Student: The target is the bacterial toxin ParE1/3/4: MQVKWLKKALQNLDAEAEYIAEKDPAAARTVVQRIVNSISLLPETPTLGRPGRIPGTRELIVVDTRYIVPYRVRPRLRRIEILRIFHSSRRPPNRW
The starting minibinder is: MSEEREQRRRARRLLRELRRNADKLETDQVIRLFMMIFDILAGGGHYSTPSRRHERRRLIENVERQLRRLLREAD

Modelled complex:
């Protein structure tokens, strides 16, 4: 099963990483690594995240961070779509 | 202007270019390049010596070549 990052998810990662790196580049690297590592578990365990707030989606909680990764499983396409990456203190959008 | 600030600016520019063109590349390629750029950005104090600044410059140039090559192949 393949992982596809949507453009918005990459934009989210870039923006969050850049914000942290302005003050603490090592912390930013740790956060990015944890996000990427957590997402890499999804191909073997697509149900790892909890059911998402938006129907048809799931949400992966990235351990030891405050980041949440909404994603969608496309079984016919053998694909997992990474929809967003956001900090848990932010209000999620109404749709992905 | 310090070499560290210039190299950091260059790495950030590559990150923006990667993001802008990500839909032309395979996801694994995008993530690999993203992690390489971010290792450069996060390693600031690690690269404070002259020899390590040379190493950082080489890494930036390598990422730039790989990104350029992949974008050419995607066209």
């Amino acid at each position: 099963m393949q992982v596809k990052w949507l453009k918005k998810a990459l934009q989210n990662l870039d923006a969050e990483a850049e914000y942290i790196a302005e003050k603490d580049p090592a912390a930013a690297r740790t956060v990015v690594q944890r996000i990427v590592n957590s997402i890499s578990l999804l191909p073997e365990t697509p149900t790892l995240g909890r059911p998402g707030r938006i129907p048809g989606t799931r949400e992966l909680i990235v351990v030891d961070t405050r980041y949440i990764v909404p994603y969608r499983v496309r079984p016919r396409l053998r694909r997992i779509e990474i929809l967003r990456i956001f900090h848990s203190s932010r209000r999620p959008p109404n749709r992905w | 202007m310090s070499e560290e600030r210039e190299q950091r600016r260059r790495a950030r520019r590559l990150l923006r270019e990667l993001r802008r063109n990500a839909d032309k590349l395979e996801t694994d390629q995008v993530i690999r390049l993203f992690m390489m750029i971010f290792d450069i950005l996060a390693g600031g104090g690690h690269y404070s010596t002259p020899s390590r600044r040379h190493e950082r410059r080489r890494l930036i140039e390598n990422v730039e070549r790989q990104l350029r090559r992949l974008l050419r192949e995607a066209d």
Where is the site?

Tutor: It spans the target's opening strand, around Trp5, and a helical surface from Lys7 to Ser40. The starting binder has no reliable placement. All structures and outcomes here are model predictions, so experiments might disagree. Each mutant is compared with the reference, the best binder design so far.

Student: With alanine 22 to valine and alanine 42 to valine, is the mutant a poorer binder?

Tutor: No, it is predicted to bind far better, and becomes the reference. In helix 1, Val22 rests against the target's Lys7 and Leu10; in helix 2, Val42 grazes its Ala21 and Pro25. Added nonpolar surface probably helps, though neither substitution is isolated.

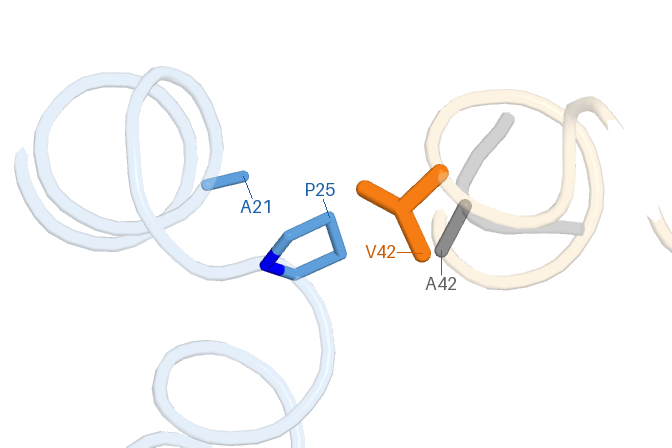
Alanine 42 to valine near target Ala21 and Pro25, with old side chain gray, new orange and target blue. Dashes in these pictures mark polar contacts in a single prediction; only those that persist from model to model count as bonds in the text.

Student: Do arginine 20 to lysine and valine 30 to glycine make it stickier?

Tutor: No, less sticky in the prediction. Position 20 loses a backbone hydrogen bond to the target's Lys7, and position 30 nearly lets go of its Leu10. Glycine may also loosen helix 2.

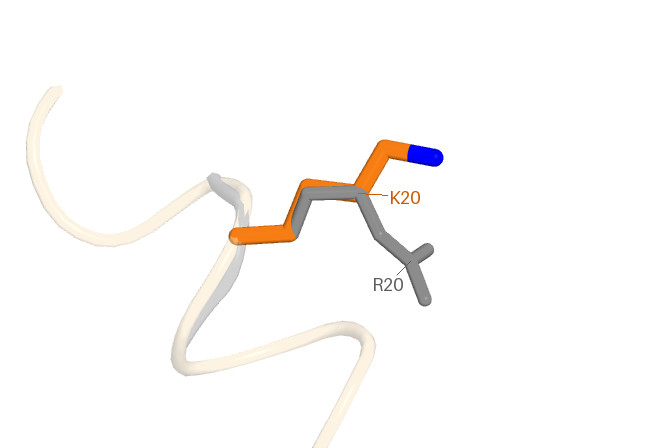
Arginine 20 to lysine, with no target residue close enough to draw.

Student: What follows from phenylalanine 38 to tyrosine?

Tutor: Decline, as predicted. This helix 2 ring keeps the target's Ala17, Ala28 and Val32 but loses Arg29. A new hydrogen bond to the Ala17 backbone may not repay burying a hydroxyl.

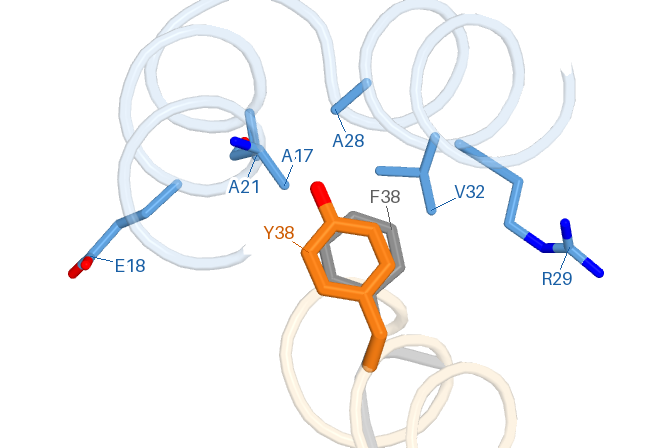
Phenylalanine 38 to tyrosine among target Ala17, Ala28, Arg29 and Val32.

Student: Does valine 30 to isoleucine give a poorer binder?

Tutor: No, a far better one in the model, and our new reference. Valine reaches only the target's Leu10, while isoleucine also reaches Trp5. Binder Val22 and Thr27 engage Trp5 too, and Asp23 gains a backbone hydrogen bond to target Lys4. One extra carbon seems to seat the binder against the strand.

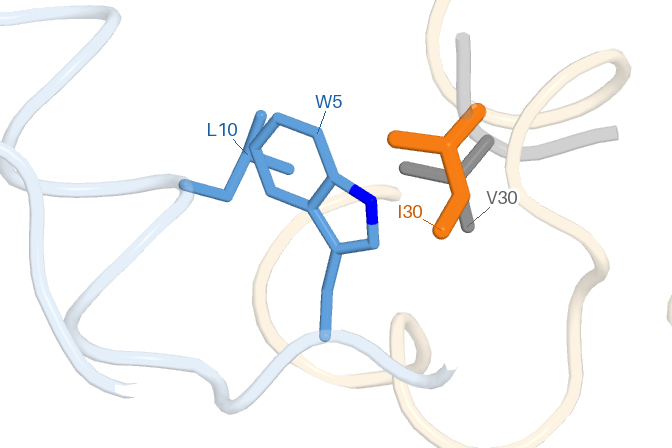
Valine 30 to isoleucine beside target Trp5 and Leu10.

Student: Is it stickier with arginine 8 to lysine, leucine 14 to alanine, isoleucine 31 to proline and phenylalanine 38 to glutamate?

Tutor: No, it is expected to be far less sticky. Glu38 trades nonpolar packing for a negative charge near the target's Asp14, inviting repulsion. Pro31 keeps its contacts but may strain helix 2. Positions 8 and 14 make no steady contact.

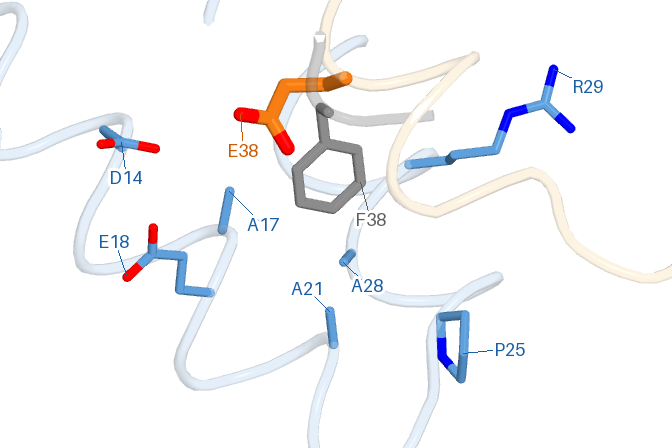
Phenylalanine 38 to glutamate near target Asp14, Ala17 and Ala28.

Student: A verdict on leucine 15 to threonine with valine 22 to leucine?

Tutor: Decline, and the predicted drop is large. In helix 1, Thr15 only brushes the target's Asp14, where leucine fits snugly. Leu22 keeps the target's Lys7 and Leu10 but loses Trp5, so bigger need not mean closer.

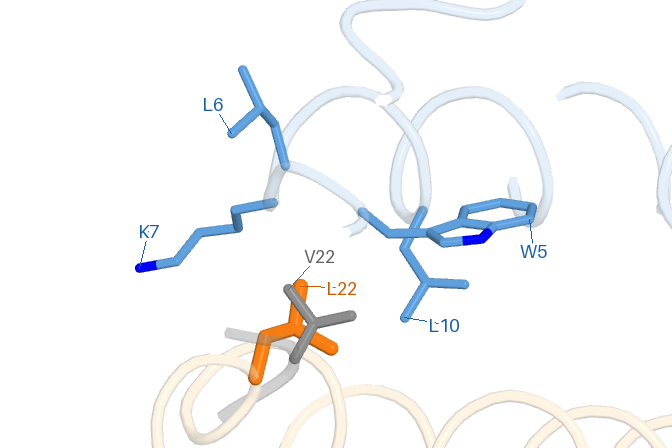
Valine 22 to leucine beside target Trp5, Lys7 and Leu10.

Student: Do phenylalanine 34 to leucine and phenylalanine 38 to tryptophan make a poorer binder?

Tutor: Yes, far poorer by prediction, with no dependable pose. In the reference, Phe34 covers the target's Leu10, Leu13, Asp14 and Val32 from helix 2. Leucine might underfill that patch, or tryptophan might crowd the neighboring one.

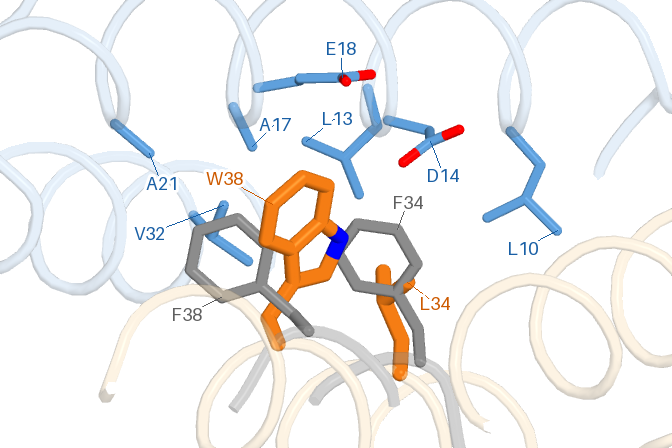
Phenylalanine 34 to leucine and phenylalanine 38 to tryptophan near target Leu10, Leu13, Ala17 and Val32.

Student: Do leucine 15 to arginine and isoleucine 31 to glutamine add stickiness?

Tutor: Yes, the mutant is modelled as stickier and becomes the reference. Arg15 still lies against the target's Asp14 and adds a salt bridge to Glu18. Gln31 keeps the target's Val36 but loses Trp5. Charge pairing is a plausible, unisolated cause.

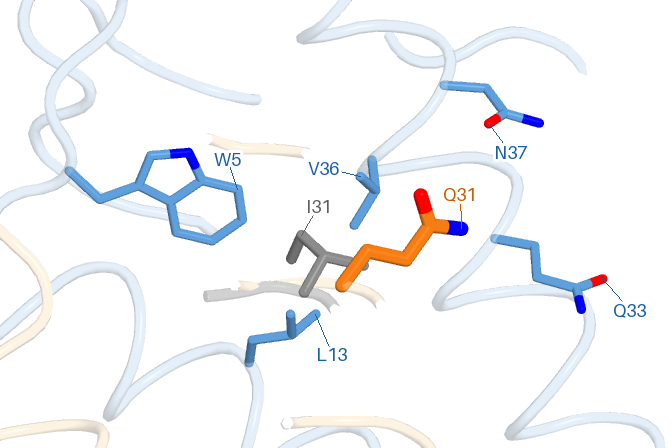
Isoleucine 31 to glutamine near target Trp5 and Val36.

Student: Sum up lysine 24 to glutamate with threonine 27 to leucine.

Tutor: A predicted decline. Leu27, early in helix 2, meets the target's Val3 but gives up threonine's packing and hydrogen bond with Trp5. Position 24 loses only a faint touch on target Lys4.

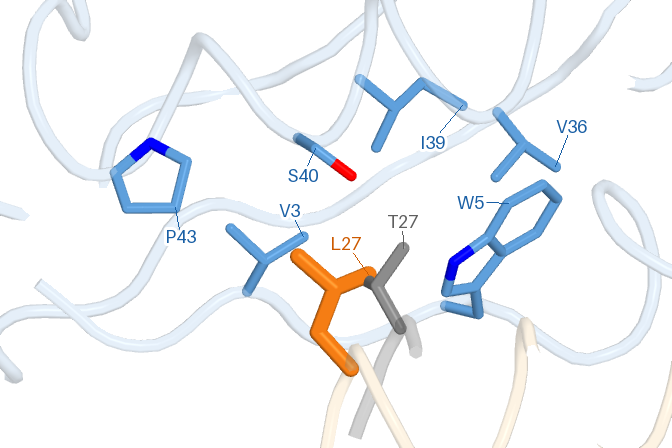
Threonine 27 to leucine near target Val3 and Trp5.

Student: Is the arginine 19 to valine mutant a poorer binder?

Tutor: Yes, it is computed to be poorer. This helix 1 position still contacts the target's Leu10 and Gln11 but loses its salt bridge to Asp14. Binder Arg15 takes up that pairing, apparently without fully compensating.

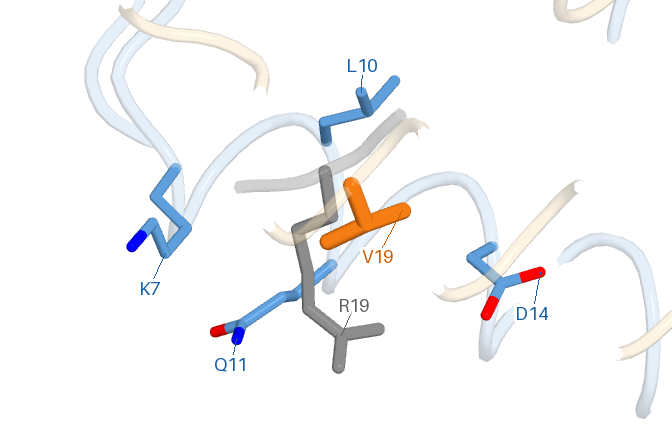
Arginine 19 to valine beside target Leu10, Gln11 and Asp14.

Student: Is it stickier with valine 22 to leucine, aspartate 23 to arginine, lysine 24 to histidine and isoleucine 30 to valine?

Tutor: No, far less sticky in the model, and its placement is uncertain. Both Val22 and Ile30, which press on the target's Trp5, are replaced, and Arg23 may put positive charge near its Lys4.

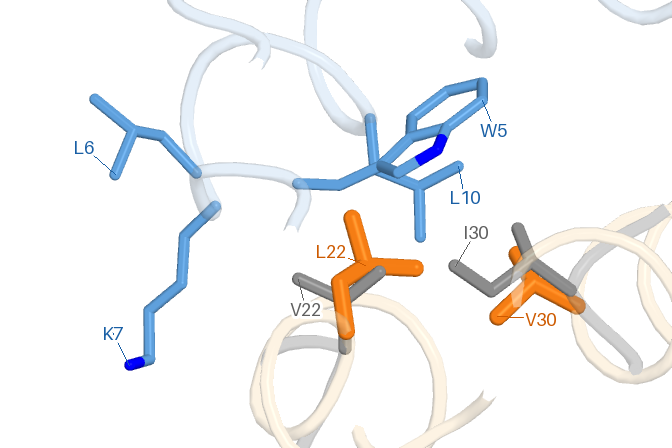
Valine 22 to leucine and isoleucine 30 to valine, overlaid on the earlier pose near target Trp5, Lys7 and Leu10.

Student: A verdict on arginine 12 to glycine, aspartate 23 to glutamate, threonine 27 to histidine and isoleucine 30 to glutamine?

Tutor: Decline, a steep predicted one, with no trustworthy pose. Removing Thr27 and Ile30 plausibly undermines the hold on the target's Trp5, though the other substitutions may contribute.

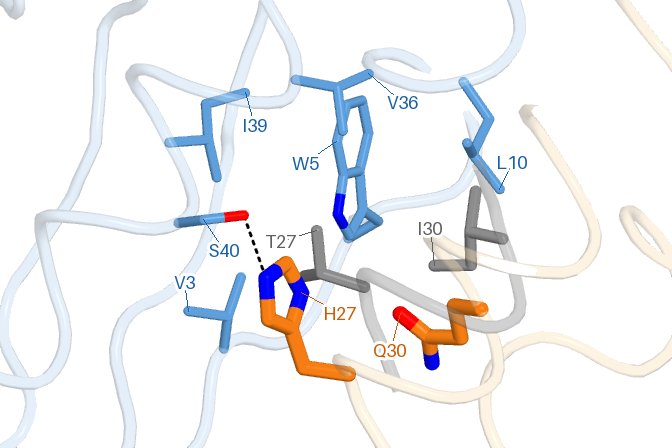
Threonine 27 to histidine and isoleucine 30 to glutamine near target Val3, Trp5 and Leu10.

Student: Do leucine 18 to methionine, glutamate 26 to lysine, isoleucine 30 to lysine and aspartate 39 to glutamate yield a poorer binder?

Tutor: Yes, predicted far poorer, without a settled pose. Lys30 brings charge to a nonpolar contact with the target's Trp5. Leu18's packing on target Leu10 and Asp39's salt bridge to target Arg29 are also at stake.

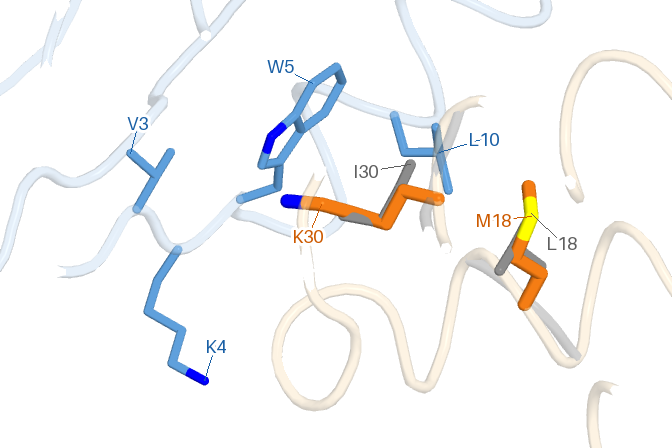
Isoleucine 30 to lysine and leucine 18 to methionine, overlaid on the earlier pose near target Trp5 and Leu10.

Student: Does phenylalanine 38 to methionine make it stickier?

Tutor: No, less sticky, the model says. Methionine keeps the target's Arg29 and gains Val32 but leaves Ala17, Ala21 and Ala28. Here the flexible chain seems to cover those alanines less well than the ring.

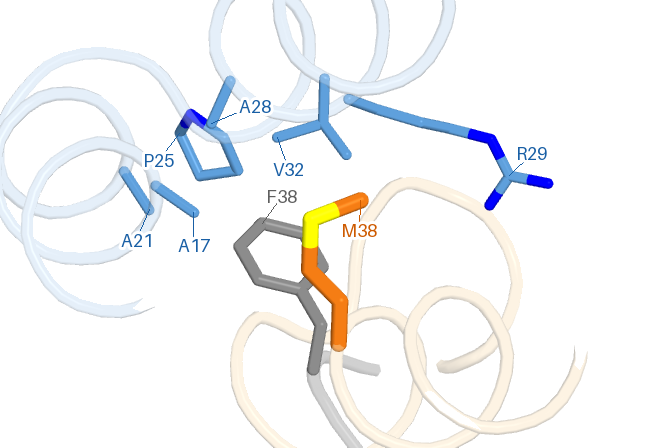
Phenylalanine 38 to methionine among target Ala17, Ala21, Ala28, Arg29 and Val32.

Student: A verdict on arginine 19 to valine, threonine 27 to glycine, phenylalanine 38 to methionine and glutamate 61 to arginine?

Tutor: Improvement, by prediction, making this the reference. Gly27 forms a backbone-to-backbone hydrogen bond with the target's Val3, and Gln31 takes over hydrogen bonding to its Trp5. Met38 now covers target Ala17, Ala28, Arg29 and Val32, while Val19 lies on Leu10, Gln11 and Asp14. Arg61, in helix 3, makes no steady contact. Val19 and Met38 each fare worse alone, so context matters; perhaps glycine allows a closer fit.

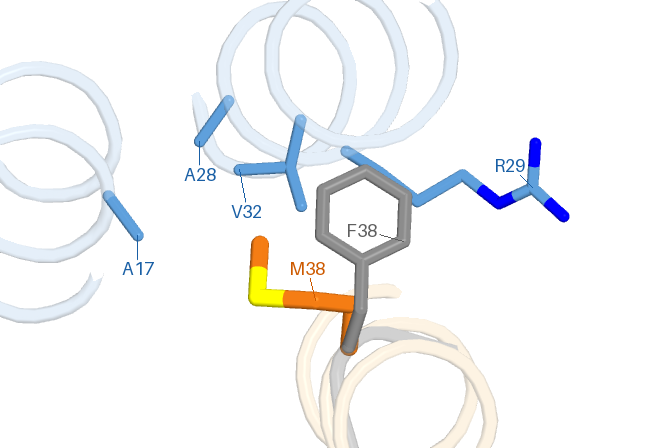
Phenylalanine 38 to methionine beside target Ala17, Ala28, Arg29 and Val32.

Student: Is it a poorer binder with aspartate 23 to phenylalanine, leucine 25 to phenylalanine, glutamate 26 to glycine and methionine 38 to phenylalanine?

Tutor: Yes, far poorer in the prediction. Phe38 keeps methionine's partners, Phe23 and loop residue Phe25 make backbone hydrogen bonds to the target's Lys4, and Gly26 only skims the strand. These contacts don't explain the drop.

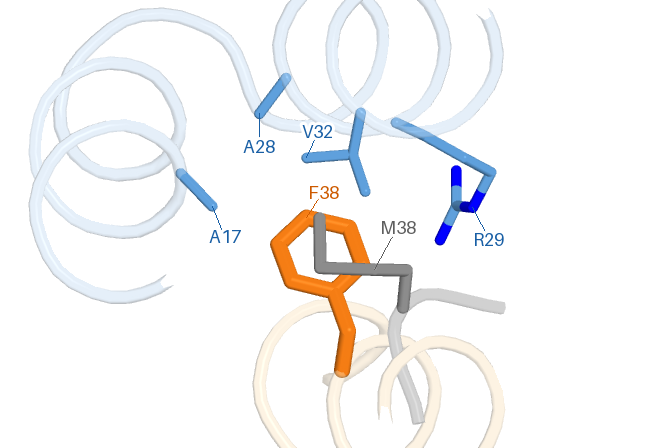
Methionine 38 to phenylalanine beside target Ala17, Ala28, Arg29 and Val32.

Student: Do leucine 18 to tryptophan and leucine 25 to phenylalanine make it stickier?

Tutor: No, it is predicted to be far less sticky. Trp18, like leucine, scarcely reaches the target's Leu10, and Phe25 has no steady partner. Contacts explain little; the bulk may disturb the binder's own packing.

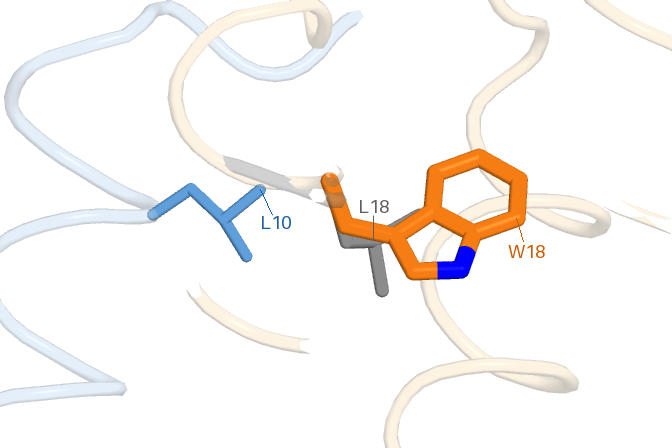
Leucine 18 to tryptophan near target Leu10.

Student: And a verdict on isoleucine 60 to leucine with leucine 70 to glutamate?

Tutor: Decline, as modelled. Neither helix 3 position steadily contacts the target, before or after, so any cause is probably indirect, perhaps a less stable fold.

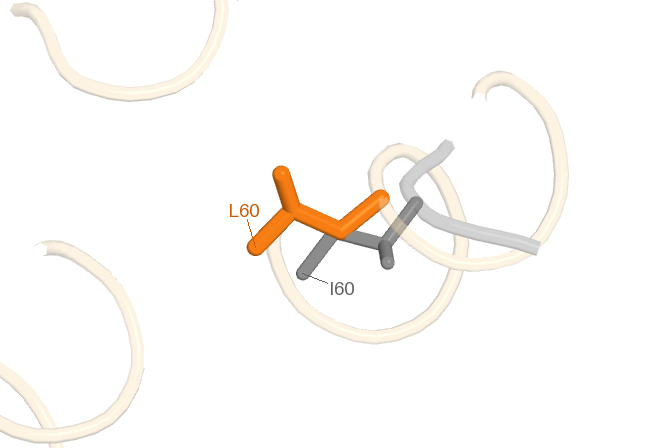
Isoleucine 60 to leucine, with no target residue close enough to draw.

Student: Which design is best overall?

Tutor: The mutant that introduces Gly27, with a confident modelled interface and far better predicted binding than the start: MSEEREQRRRARRLRRELVRNVDKLEGDQIQRLFMMIMDILVGGGHYSTPSRRHERRRLIRNVERQLRRLLREAD

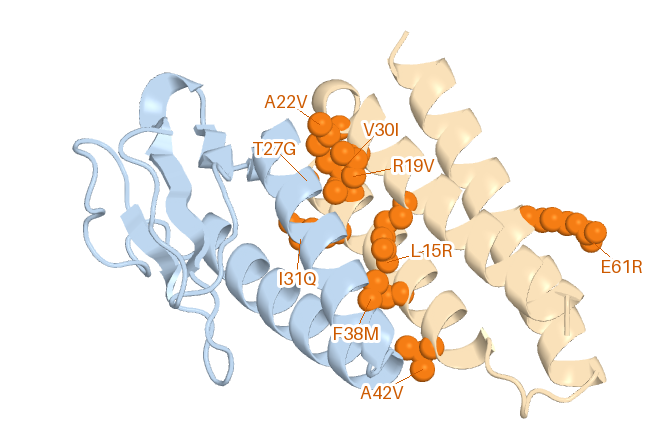
The final complex, target pale blue and binder pale orange, with side chains that differ from the start as orange spheres.

Student: What does this target want from a binder?

Tutor: The predictions favor branched nonpolar side chains against the target's Trp5 and Leu10: binder Val22 and, most clearly, Ile30. Along the target's helices they favor aromatic Phe34, nonpolar Met35 and Val42, and phenylalanine or methionine at 38, depending on context.

Around that core, the favored design pairs Arg12 and Arg15 with the target's acidic Asp14 and Glu18 patch, and Asp39 with its Arg29. Binder residues 23 and 27 make backbone hydrogen bonds to the target's strand, and Gln31 bonds to its Trp5 and Ser40.

The predictions disfavor smaller or polar residues at 30 and a hydroxyl or negative charge at 38. Leucine at 22, bulky rings at 18 and 25, and glutamate at 70 also look risky, though they appear only alongside other substitutions.